Fitting a nanobody to the ATP-cone domain of NrdR

A helical surface that mixes nonpolar side chains with arginines, lysines and a glutamate asks a binder to exclude water in some places and accommodate charge in others. That was the problem posed by this site on the ATP-cone domain of the transcriptional repressor NrdR from Cereibacter sphaeroides.

Target sequence: LVVIKSSGKREDFDRTKLERSIRIAMQKRPIEPERIDQMISGIVRRLESLGDTDIPSKVIGEIVMESLARIDTVAYVRFASVYKNFQAADD

Starting nanobody: EVQLVESGGGLVQPGGSLRLSCAASGFTISTNIMAWYRQAPGKGRELVAGITENGELDYADSVKGRFTISRDNAKNTLYLQMNSLRPEDTAVYYCAAYIRPGPGSSRFKDYWGQGTLVTVSS

Predicted starting complex, target first:
């Protein structure tokens, strides 16, 4: 599974980095750990189901934001800055 | 048509205070997610403070205790009271709204103002 940054740069998908970013946004949120785990697993399954090895980083961000909007709006707002940074520049 | 217009930015000395305003039109701020973000030159945009649909508040650690987000529903205006300002608070400050396009939607549409510059310098 390969991620295409906005710059055109190609990188391997890093599930651990994605999971960490989500858990940081969820820090001190009153959400059951099982529900957070289920959300992360669902996101990974959606990414894998896209069929190709090349996924724009913007698409990953959109899927995460959609999932957070359903689960916790504070986490959504926290994660939004990470998402906007993906759109503006690669880190 | 949704519009957000920030005002209140300017040059201020360290330790000073400013109040930013974000006049909203085209939607009601009291039932939507509102937030302030900032972007310093050469850096990414970061969350400063947010208020959720049900009124829950969140602040970045770097501003907690110094900044206060609030809203005046009668004026449909979001505020950011910034006290004890530091040079590292220098940035363009953006008002943002996150609005569900329909009841029960799992998505938000994001709207942003043009930003207002805050410079904290001697």
């Amino acid at each position: 599974l390969v991620v295409i940054k906005s710059s055109g740069k190609r990188e391997d998908f890093d599930r651990t980095k994605l999971e960490r970013s989500i858990r940081i946004a969820m820090q001190k949120r009153p959400i059951e750990p099982e529900r957070i785990d289920q959300m992360i697993s669902g996101i990974v399954r959606r990414l894998e189901s896209l069929g190709d090895t090349d996924i724009p980083s913007k698409v990953i961000g959109e899927i995460v934001m959609e999932s957070l909007a359903r689960i916790d709006t504070v986490a959504y707002v926290r994660f939004a800055s990470v998402y906007k940074n993906f759109q503006a520049a690669d880190d | 048509e949704v519009q957000l217009v920030e005002s209140g930015g300017g040059l201020v000395q360290p330790g000073g205070s400013l109040r930013l305003s974000c006049a909203a039109s085209g939607f009601t701020i009291s039932t939507n997610i509102m937030a302030w973000y900032r972007q310093a030159p050469g850096k990414g945009r970061e969350l400063v403070a947010g208020i959720t649909e049900n009124g829950e508040l969140d602040y970045a650690d770097s501003v907690k205790g110094r900044f206060t987000i609030s809203r005046d529903n009668a004026k449909n205006t979001l505020y950011l009271q910034m006290n004890s300002l530091r040079p590292e608070d220098t940035a363009v400050y953006y008002c943002a709204a996150y609005i569900r396009p329909g009841p029960g939607s799992s998505r938000f549409k994001d709207y942003w103002g043009q930003g207002t510059l805050v410079t904290v310098s001697s």

Numbering is sequential along each chain and follows no antibody scheme. Nothing was measured: the structures were predicted, and every effect rests on a computed score for the interface.

In the starting model, framework residues Y37, R45, L47 and W112 lay along the target from V77 to N85. CDR2 covered target T73 and V74 and paired two acids with target arginines, while CDR3 reached target E66, A69, R70, Y76, A80 and K84. Each step was made from the best design so far, called the reference, and compared with it.

Step 1 combined E to Q at position 53 with D to Y at position 58, both in CDR2, and scored below the starting reference. E53 had only grazed target T73, whereas D58 had rested on target V74 and formed a salt bridge with R78. Losing that bridge was a plausible cost, but the variant could not be placed reliably, and the two edits could not be separated.

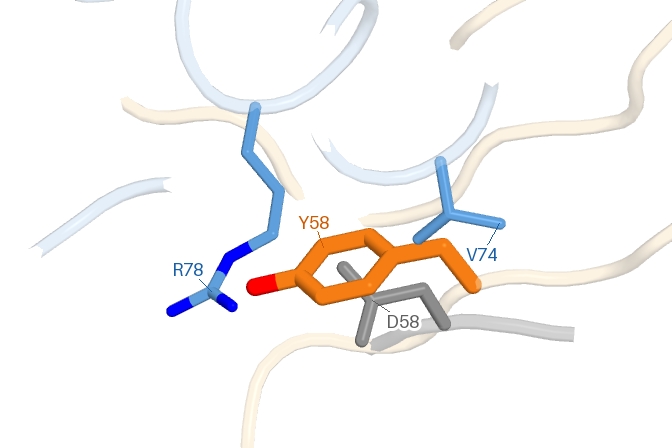
D to Y at position 58, with the old side chain gray, the new one orange, and target V74 and R78 blue. Only one of the repeated predictions is pictured each time, with dashes for its possible hydrogen bonds; the text follows the consensus of the predictions, so the two can differ.

Step 2, G to A at position 102 in CDR3, was predicted to be neutral. Neither residue touched the target consistently, and although binder T52 lost its contact with target V74, the score hardly responded. The edit was not kept.

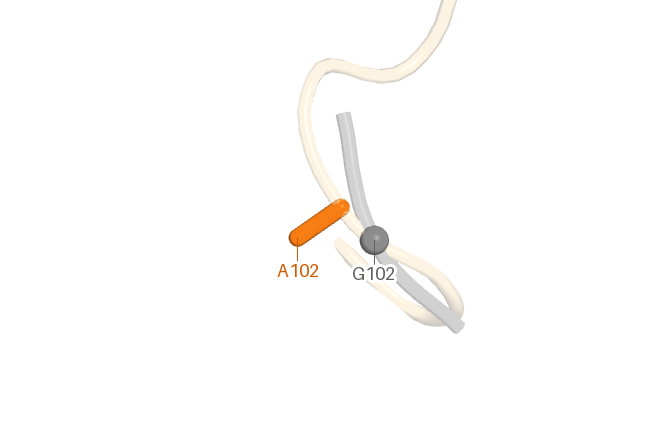
G to A at position 102, with no target residue near enough to draw.

Step 3 paired T to V at position 52 with G to A at position 102 and was predicted to improve binding, so both edits entered the reference. V52, in CDR2, lay against target T73 and V74 as threonine had, while A102 still had no steady partner. Since the alanine alone had been neutral, valine was the likely source of the gain. It replaces a hydroxyl with a methyl on the same branched shape, which probably suited this largely nonpolar spot.

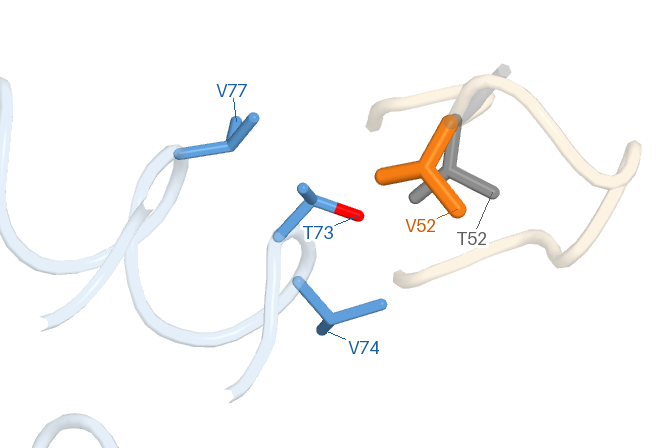
T to V at position 52, beside target T73, V74 and V77.

Step 4, Y to F at position 98 in CDR3, scored above the reference and was carried forward. Tyrosine had contacted target Y76, V77 and A80; phenylalanine retained Y76 and A80, and binder R45 gained a contact with target K84. The likely reading is that a hydroxyl, which is costly to remove from water, was poorly accommodated on this hydrophobic patch.

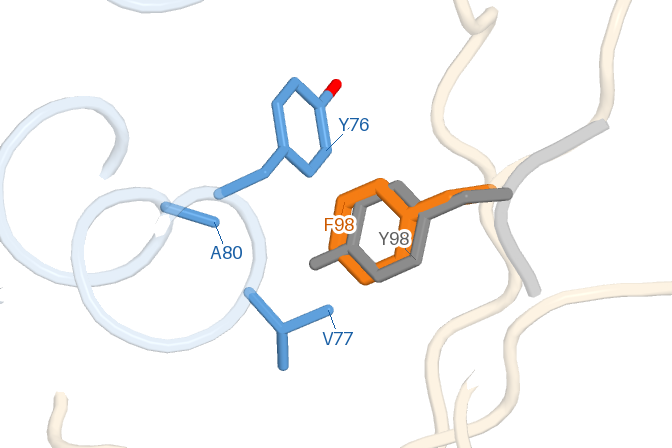
Y to F at position 98, with target Y76, V77 and A80.

Step 5, S to V at position 106 in CDR3, scored about level with the reference and was dropped. Both side chains leaned on target R70, so the added hydrocarbon found no new partner.

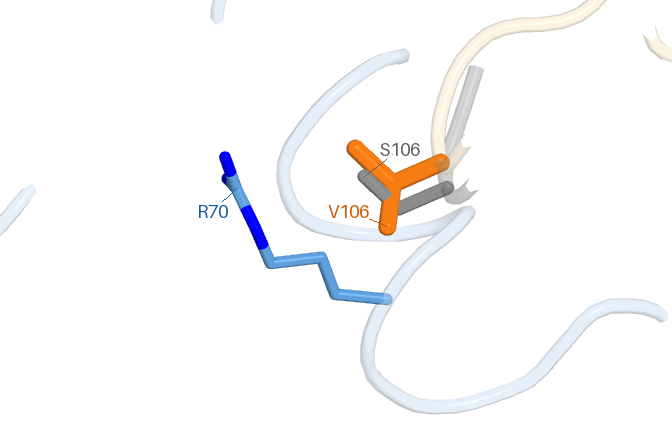
S to V at position 106, next to target R70.

Step 6, S to G at position 106, was predicted to be neutral, and the reference stood. Glycine merely brushed target E66, A69 and R70, and the salt bridge from binder R107 to target E66 disappeared. Apparently neither that bridge nor the serine side chain contributed much.

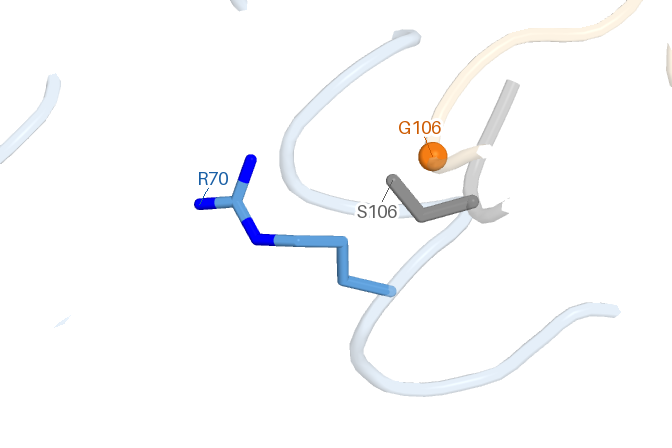
S to G at position 106, next to target R70.

Step 7 joined I to L at position 33 in CDR1 with S to I at position 106, and left the score about the same. Leucine added target Y76 to the existing T73 and V77 contacts, and I106 reached target E66 as well as R70. Binder E53 gained a hydrogen bond to target T73, while binder R107 lost its salt bridge. The broader contact brought no net advantage, and neither edit was retained.

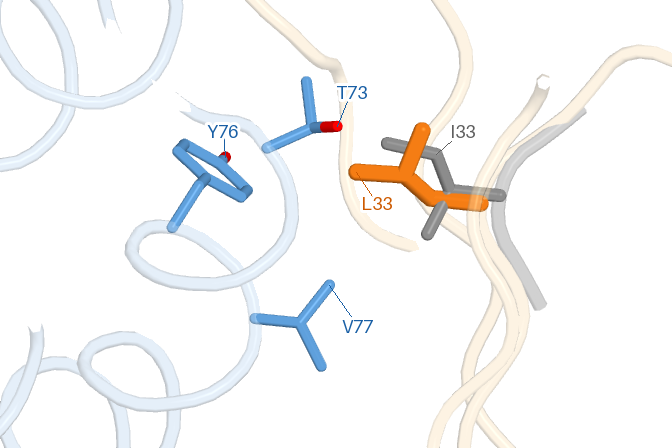
I to L at position 33, with target T73, Y76 and V77.

Step 8, S to P at position 106, was neither superior nor inferior by the score and was set aside. Proline kept serine's contact with target R70. That both flexible glycine and constrained proline were accepted suggested a permissive part of the loop.

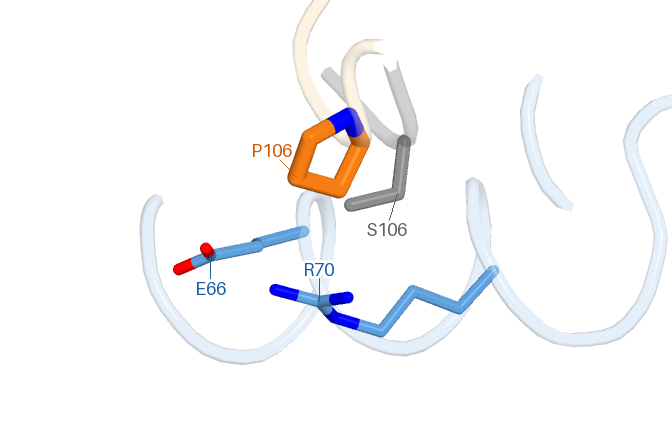
S to P at position 106, near target E66 and R70.

Step 9, A to G at position 102, was predicted to be neutral, so alanine stayed. Neither residue engaged the target steadily, and the reversal supported the view that valine had supplied the gain in step 3.

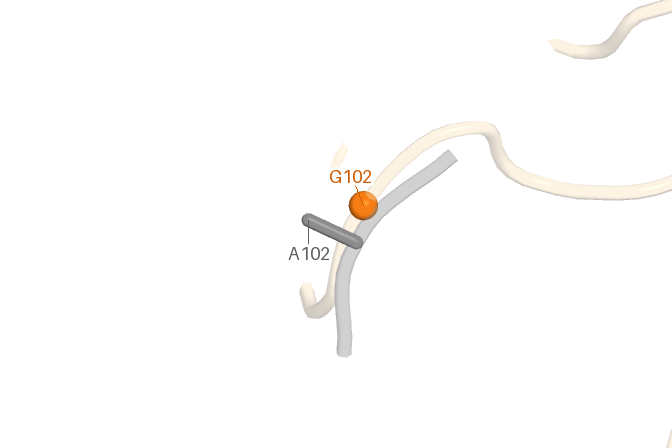
A to G at position 102, with no target residue within drawing range.

Step 10 combined N to S at position 54 in CDR2 with F to Y at position 98, and was predicted to be deleterious. Position 54 had no stable contact before or after, while tyrosine regained target V77 alongside Y76 and A80. Binder R45 left target K84 for salt bridges with target D90 and D91, which did not rescue the variant. Given step 4, the restored hydroxyl was the likelier cause, and both edits were discarded.

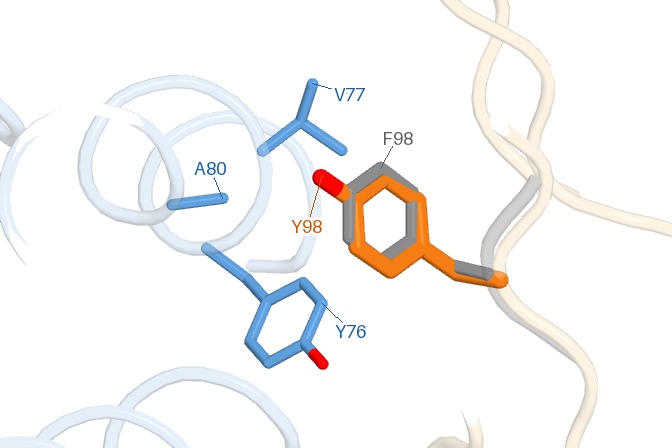
F to Y at position 98, with target Y76, V77 and A80.

Step 11, S to R at position 106, scored on a par with the reference and was not adopted. Arginine still lay against target R70 but brought its positive charge close to target R46 and R70. Repulsion might have been expected, and the contacts did not explain why no penalty appeared.

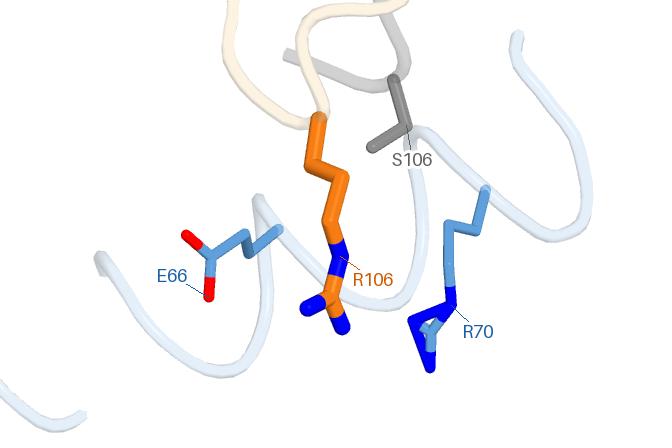
S to R at position 106, near target E66 and R70.

Step 12, F to W at position 108 in CDR3, was inferior by the score and was rejected. Phenylalanine had touched target A69, T73 and Y76, whereas tryptophan held only Y76, and binder S106 came away from target R70. The larger ring may have kept the loop from settling against the helix.

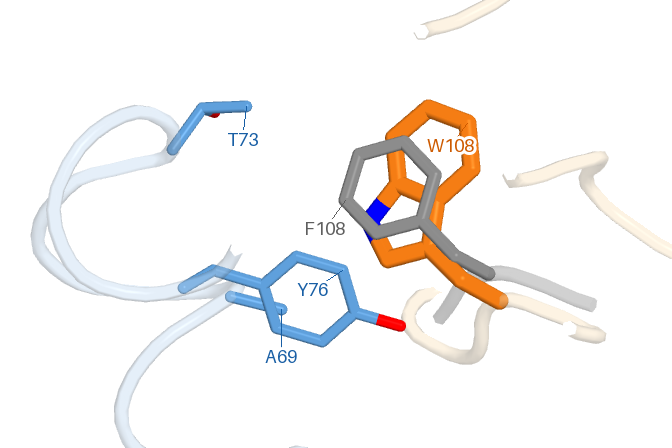
F to W at position 108, with target A69, T73 and Y76.

Step 13, D to V at position 58, was predicted to impair binding, and aspartate remained. Valine preserved the contact with target V74 but could not form the salt bridge to target R78. The bridge from binder R107 to target E66 also went, but it had vanished in several neutral steps, so the missing partner for R78 was the better explanation.

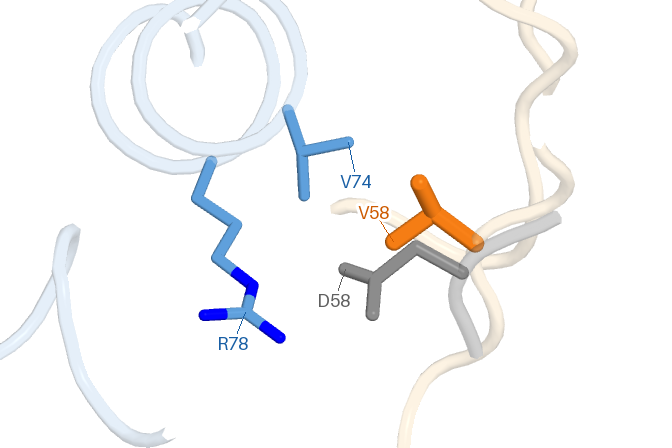
D to V at position 58, beside target V74 and R78.

Step 14 made two CDR3 edits, A to G at position 102 and K to Y at position 109, and was predicted to be neutral. Neither position held a lasting contact in either form, so the new aromatic ring apparently had nothing to work against. The reference was unchanged.

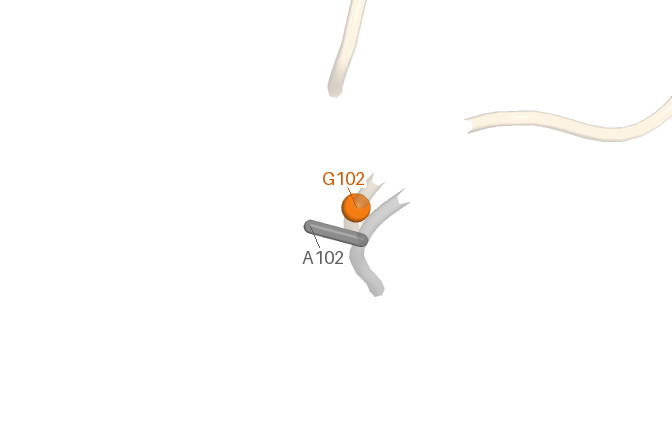
A to G at position 102, with no target residue close enough to show.

Step 15, F to L at position 108, was predicted to be beneficial and became the reference. Leucine gave up target A69 and T73 and kept Y76, while binder S106 gained target E66 and binder I33 lost target V77. Tryptophan had also kept only Y76, so the contacts of this position could not explain the opposite outcomes. Size fitted all three residues: a smaller, more flexible side chain may have sat more easily against the helix.

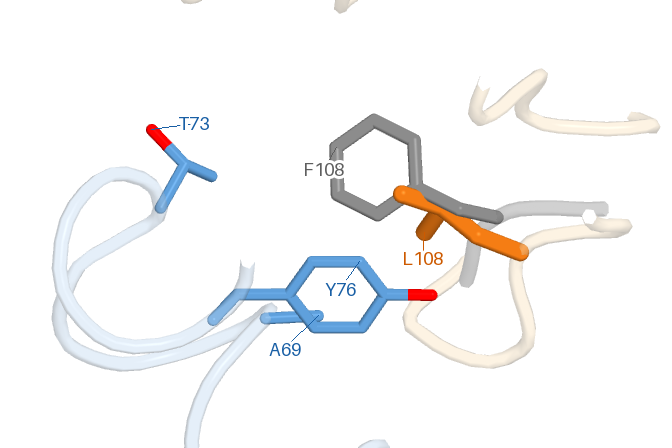
F to L at position 108, with target A69, T73 and Y76.

Step 16 combined V to Y at position 52 with L to F at position 108 and scored far below the reference, so neither edit was kept. Y52 extended beyond target T73 and V74 to V77, and F108 recovered target A69 and T73. Meanwhile binder E56 lost target V74, and binder Y37 lost target A80. Undoing step 15 presumably explained part of the fall, and the bulky tyrosine may have displaced its neighbours, although it was never tested alone.

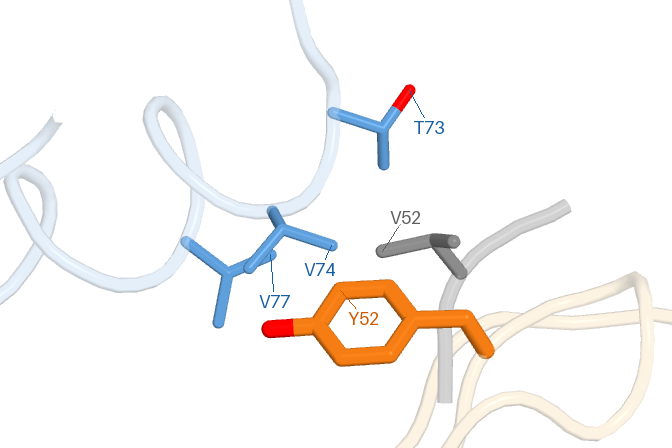
V to Y at position 52, beside target T73, V74 and V77.

The best design overall came from step 15, carrying T to V at position 52, Y to F at position 98, G to A at position 102 and F to L at position 108. It scored far above the start, with moderate confidence in its predicted interface.

Final nanobody: EVQLVESGGGLVQPGGSLRLSCAASGFTISTNIMAWYRQAPGKGRELVAGIVENGELDYADSVKGRFTISRDNAKNTLYLQMNSLRPEDTAVYYCAAFIRPAPGSSRLKDYWGQGTLVTVSS

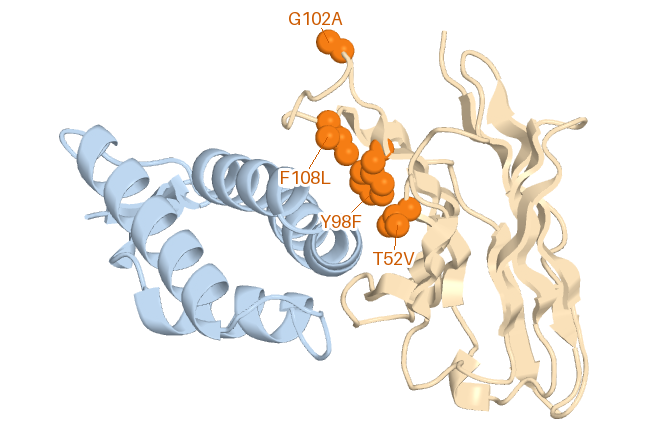
The whole final complex, with the target pale blue, the binder pale orange and side chains that differ from the start as orange spheres.

For this target, the predictions favor nonpolar side chains of well-matched size along the helix from T73 to A80. On the binder, that means valine at 52 against target T73 and V74, phenylalanine at 98 against target Y76 and A80, and leucine at 108 against target Y76. They also favor aspartate at 58 to pair with target R78. Binder Y37, R45, L47 and W112, and the salt bridge from binder E56 to target R29, complete much of the modelled interface but were never edited.

Binder positions 102 and 106 appear tolerant, and the salt bridge to target E66 appears dispensable. The predictions argue against a hydroxyl on the ring at 98, aromatic bulk at 108 and probably at 52, and removing the negative charge at 58.